The target is a bacterial addiction module toxin of the RelE/StbE family.

Target sequence: MAWTIDYSERALKSLKKMDKQNAKRILDFLEQRIAILDDPRTSGKPLKGDLGIFWRYRVGDYRVLCEIQDSKLVILTALIGHRKEIYE

Starting minibinder: HNLERGVTEENVELMRDNVYLLRRDLKKEPGNERTRASFEKYKAVFEDMEAQLARIRAEEAAQNQ

Co-folded model of the target and the binder:
Amino acid sequence: MAWTIDYSERALKSLKKMDKQNAKRILDFLEQRIAILDDPRTSGKPLKGDLGIFWRYRVGDYRVLCEIQDSKLVILTALIGHRKEIYE
Amino acid sequence: HNLERGVTEENVELMRDNVYLLRRDLKKEPGNERTRASFEKYKAVFEDMEAQLARIRAEEAAQNQ
Repeated sequence: MAWTIDYSERALKSLKKMDKQNAKRILDFLEQRIAILDDPRTSGKPLKGDLGIFWRYRVGDYRVLCEIQDSKLVILTALIGHRKEIYE
Repeated sequence: HNLERGVTEENVELMRDNVYLLRRDLKKEPGNERTRASFEKYKAVFEDMEAQLARIRAEEAAQNQ
């Protein structure tokens, strides 16, 4: 059963801002690797609790925050951030 | 099971960044109810993660005394 990858407005802004090679790498990872898993939690790690819906994946130097919506079979990409970038 | 799994400084920082950017987006569009709902949701998650991290650090310090 395939998952649908959805992107928040914030995540889309990040993808448009980064260089095309890293954007393609992240899109391919989510849509071609994670979306085809029976259980997307077999990759990545939870942010809180091992059965939580908030999940983090790593693609190169980027961290991808997702909300896994099991009832809809949707994985919402909420944030894509560079590991070294610091916000105040 | 293990409610503290995944609560690390890196993951707290990731959620903090998410909340920061949502707050900034909400300031630019204060009437955007979708952004406000997302901000309130992730802010609550972040605050819970911060509290859990503080508990983990306190437990580690007590065990190392």

Every structure and outcome here was computed rather than measured, with binding judged from the interfaces of predicted complexes.

The first candidate carried N18I, at a first-helix position that rested against the target's L65 and L79. It was a far poorer predicted binder than its parent, the starting design, and had no reliable pose. Isoleucine branches close to the backbone, which may have been an awkward shape here.

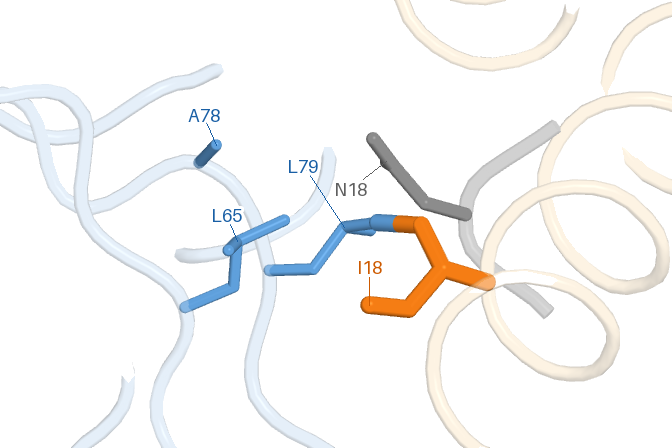
N18I beside the target's L65, A78 and L79, with the old side chain gray, the new one orange and target residues blue. Throughout, dashed lines are the polar contacts of just the one model drawn; the text follows the consensus of the predictions, so the two can differ.

E10N/D48S replaced acids that formed salt bridges, E10 with the target's R58 and R63, and D48 with its K48. The result was a much poorer predicted binder that could not be placed confidently. Lost charge pairing was a plausible cause, though neither swap was tested alone.

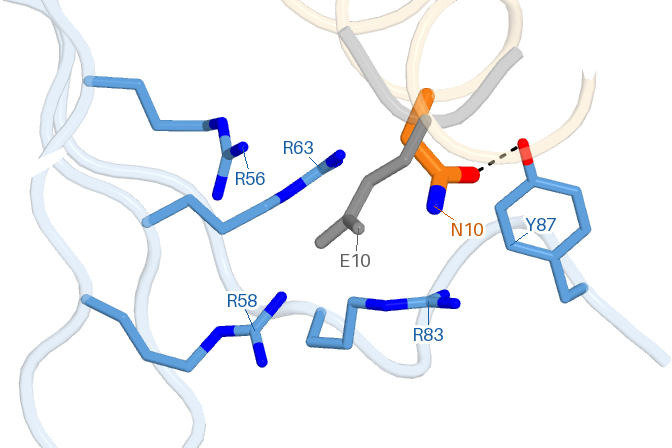
E10N with the target's R56, R58, R63, R83 and Y87.

In L3F/L14Q, the binder's L3 had no consistent partner, while L14 nestled among the target's R56, R63, L65 and L79. This too was a far poorer predicted binder, with no dependable pose. A polar amide in that largely greasy niche was the likelier culprit.

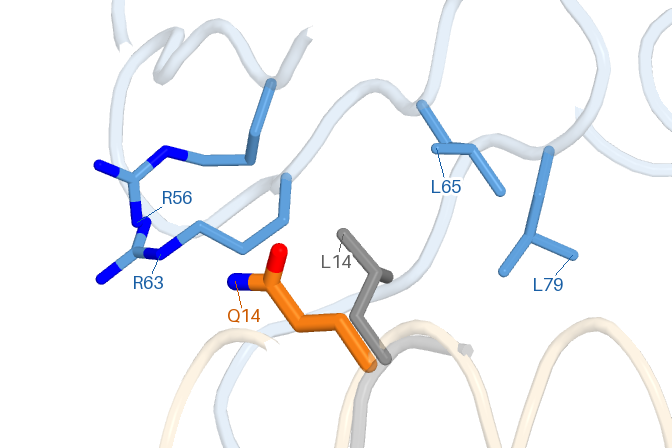
L14Q, overlaid on the parent's pose, among the target's R56, R63, L65 and L79.

Y42P changed a second-helix tyrosine that leaned on the target's F54 and hydrogen-bonded to its E67. It made a much poorer predicted binder, its placement unresolved. Proline offers neither an aromatic ring nor a hydroxyl, and probably strained the helix.

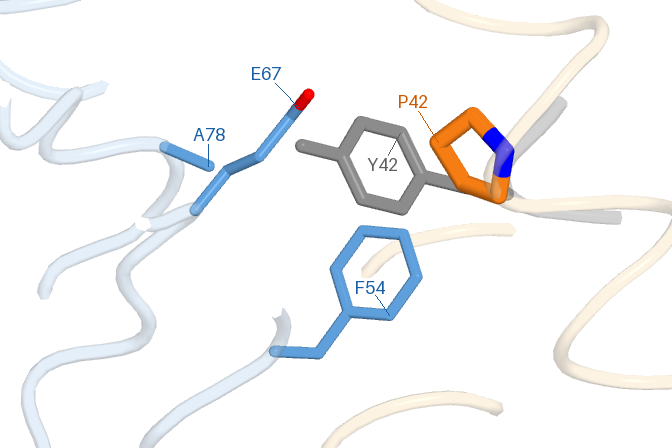
Y42P, overlaid on the parent's pose, with the target's F54, E67 and A78.

N2M/D25P altered a loop residue without steady contacts and a first-helix aspartate paired with the target's R10. The candidate was a far poorer predicted binder and lacked a trustworthy pose. Losing the salt bridge or distorting the helix could each have contributed.

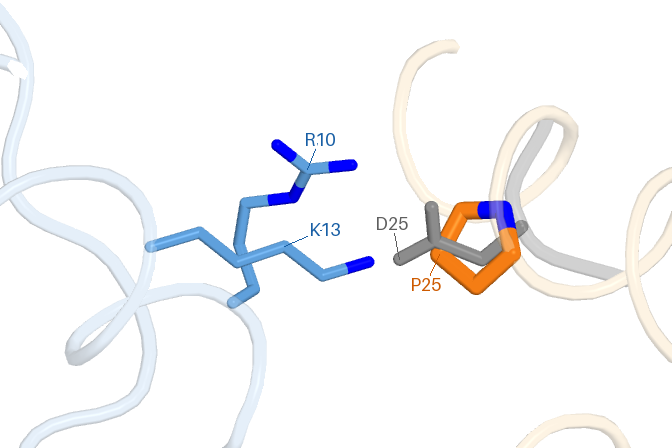
D25P, overlaid on the parent's pose, near the target's R10 and K13.

Next came R5E/N18L. The binder's R5 had a backbone hydrogen bond to the target's G49 and a salt bridge to D50, while N18 lay against L65 and L79. This was a better predicted binder and became the parent. E5 gave up the salt bridge but kept the backbone bond and packed against the target's P46, G49 and D50. L18 added A78 to the asparagine's contacts. Leucine, branching farther out than isoleucine, may have fitted this nonpolar patch better, but the two swaps could not be credited separately.

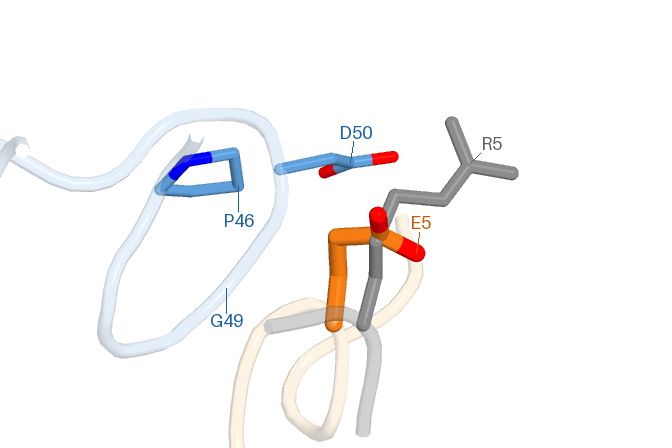
R5E against the target's P46, G49 and D50.

D25A/N32R replaced an aspartate now paired with the target's R10 and K13, and a loop asparagine hydrogen-bonded to its E9. A much poorer predicted binder resulted, with no convincing pose. Arginine could in principle pair with E9, but alanine offered the basic residues nothing, which may have mattered more.

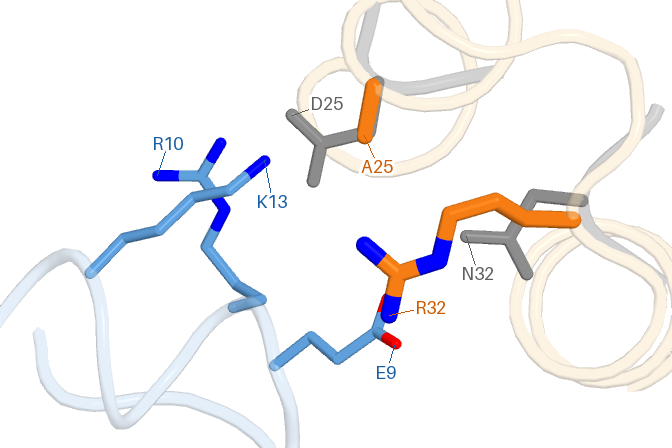
N32R/D25A, overlaid on the parent's pose, with the target's E9, R10 and K13.

G6A added a methyl group to a loop glycine that grazed the target's P46 and L47. It was a poorer predicted binder. The alanine only brushed G49, so contacts explained little; the loop may have needed glycine's backbone freedom.

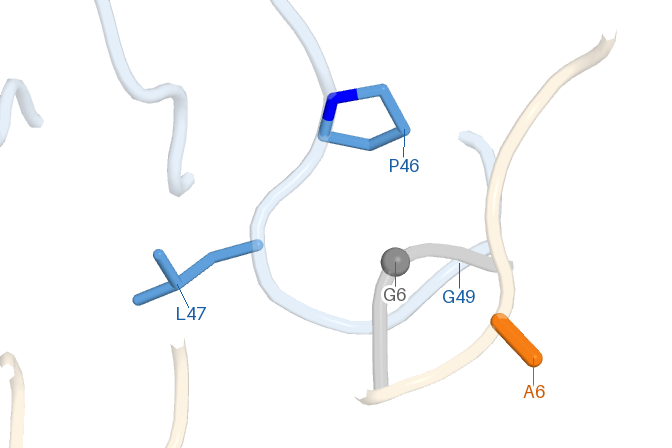
G6A near the target's P46, L47 and G49.

D17Y changed a first-helix aspartate that, in this parent, hardly reached the target's L79. The candidate was a better predicted binder, and the swap was carried forward. Y17 packed against L79, E85 and I86 and hydrogen-bonded to E85. The binder's L14 traded contact with R63 for I86, while its E10 and R16 gained hydrogen bonds to the target's Y87 and I86. The large ring apparently filled underused space and helped engage the target's C-terminal end.

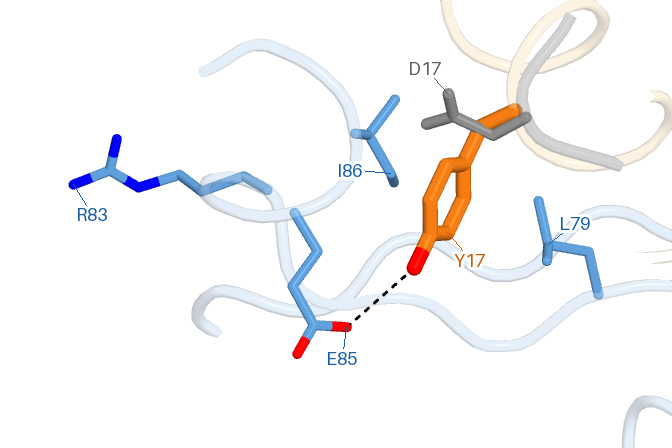
D17Y with the target's L79, R83, E85 and I86.

K41I/Y42W changed neighbors that both held the target's E67, K41 by a salt bridge and Y42 by a hydrogen bond. Y42 also touched F54 and A78. Together the swaps gave a far poorer predicted binder. I41 met the target's F54, and W42 reached L47, F54, C66 and A78, but both links to E67 vanished. The binder's N11, L14 and M15 also lost contacts, suggesting that the bulk shifted the first helix.

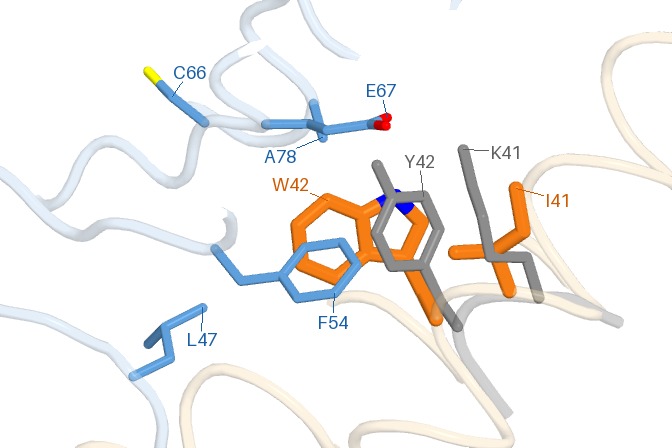
Y42W/K41I with the target's L47, F54, C66, E67 and A78.

Q52F replaced a second-helix glutamine that skimmed the target's K48. As a predicted binder it was about level with the parent, which stayed. The ring found no steady partner. The binder's H1 and N2 gained contacts with the target's L51 and D50, to no evident benefit.

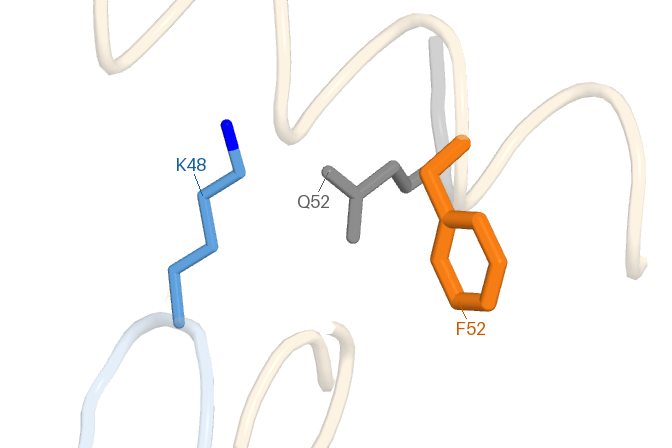
Q52F near the target's K48.

In N11F/Y17F, the binder's N11 had hydrogen-bonded to the backbone of the target's P46 and touched L47, while Y17 had packed on L79, E85 and I86 and bonded to E85. This was a much poorer predicted binder, with no reliable pose. Phenylalanine could make neither side-chain hydrogen bond and may have crowded position 11, though the effects were inseparable.

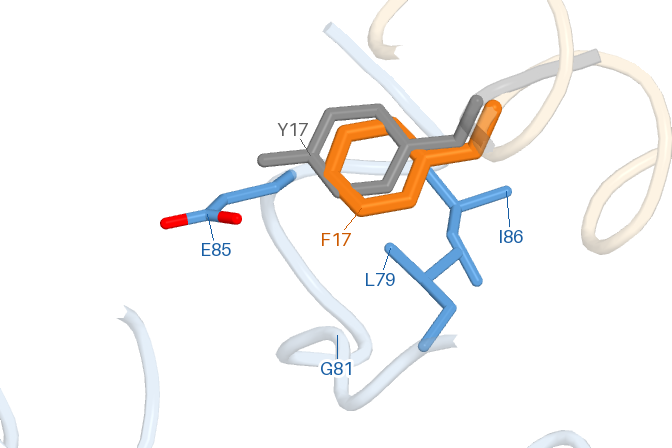
Y17F with the target's L79, G81, E85 and I86.

Q52M returned to the glutamine at the edge of the target's K48. It yielded a better predicted binder, the new parent. M52 packed against K48, and the binder's H1 and N2 made the same gains as with Q52F. The difference therefore probably lay in flexible methionine lying along the lysine's carbon chain, where the rigid ring had not settled.

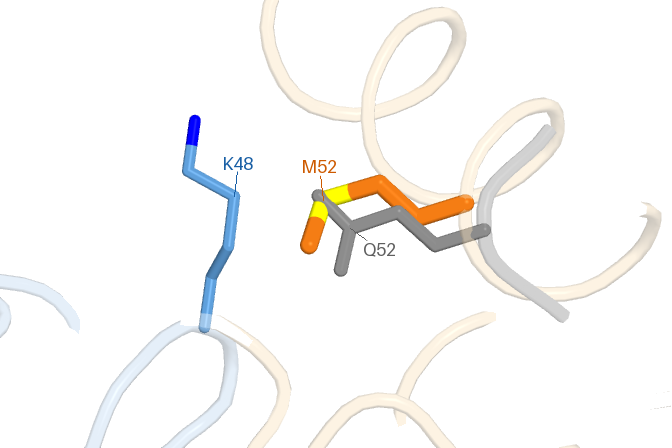
Q52M beside the target's K48.

Y17E put an acid in place of the ring that contacted the target's L79, E85 and I86. The candidate was a far poorer predicted binder. E17 merely grazed G81, and the binder's V7 and E10 lost hydrogen bonds to the target's L47 and Y87, although E10 and N11 gained polar contacts with R63 and R56. Like the original aspartate, glutamate probably covered too little surface, and E85 may have repelled it.

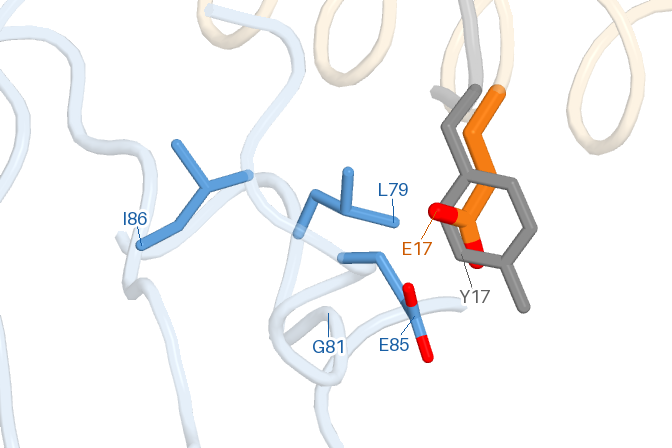
Y17E with the target's L79, G81, E85 and I86.

R16V/D25W replaced an arginine bonded to the backbone of the target's I86 and the aspartate paired with R10 and K13. It was a much poorer predicted binder that could not be confidently positioned. Both polar links were forfeited, and either loss might have been responsible.

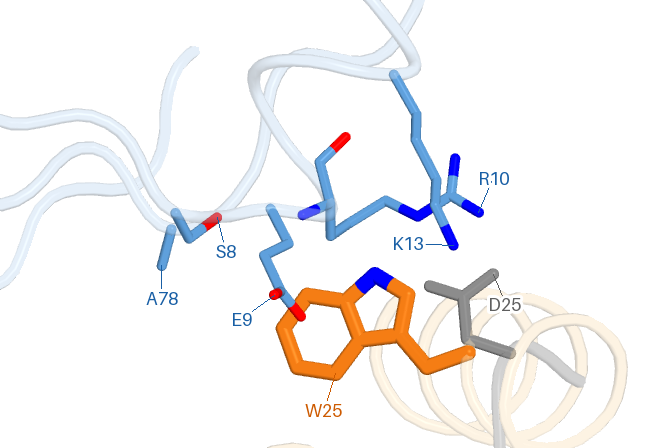
D25W, overlaid on the parent's pose, with the target's S8, E9, R10, K13 and A78.

L22F/Y42H changed a leucine just within reach of the target's R10 and the tyrosine contacting F54, A78 and E67. This made a far poorer predicted binder, without a dependable pose. Histidine may have been too short to do tyrosine's job, or phenylalanine too bulky at position 22.

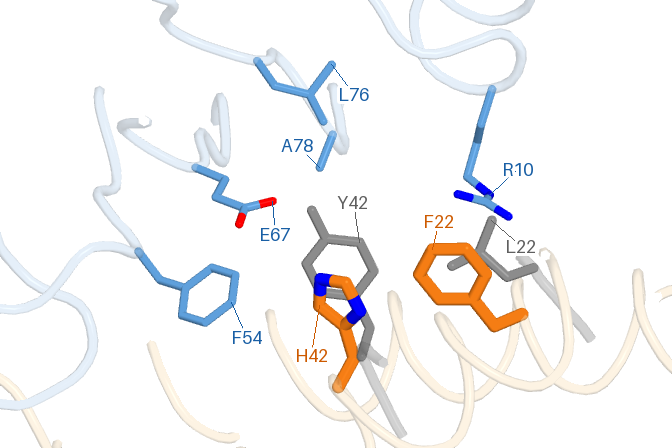
Y42H/L22F with the target's R10, F54, E67, L76 and A78.

The best design combined R5E/D17Y/N18L/Q52M. It was a far better predicted binder than the start, with a confidently modelled interface.

Final sequence: HNLEEGVTEENVELMRYLVYLLRRDLKKEPGNERTRASFEKYKAVFEDMEAMLARIRAEEAAQNQ

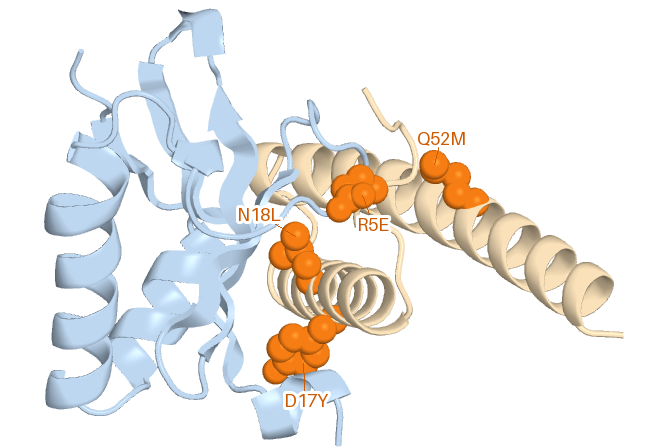
The final complex, with the target pale blue, the binder pale orange and side chains that differ from the start as orange spheres.

The predictions favor a nonpolar center over the target's L65, A78 and L79, with leucines at binder positions 14 and 18. They favor tyrosine at 17, reaching the target's E85 and I86, and at 42, spanning F54 and E67. Flexible methionine suits position 52 beside the target's K48, and glycine suits position 6 in the loop that bonds to the target's backbone at L47, G49 and D50.

Around that center, they favor matched polar partners: acids at binder positions 10, 25 and 48 facing the target's basic residues, K41 facing its E67, and N11 and R16 bonding to its backbone. This evidence is softer, since those residues were changed only in pairs of swaps. The predictions argue against helical prolines, isoleucine at 18, an acid at 17, and trading established polar links for hydrophobic bulk.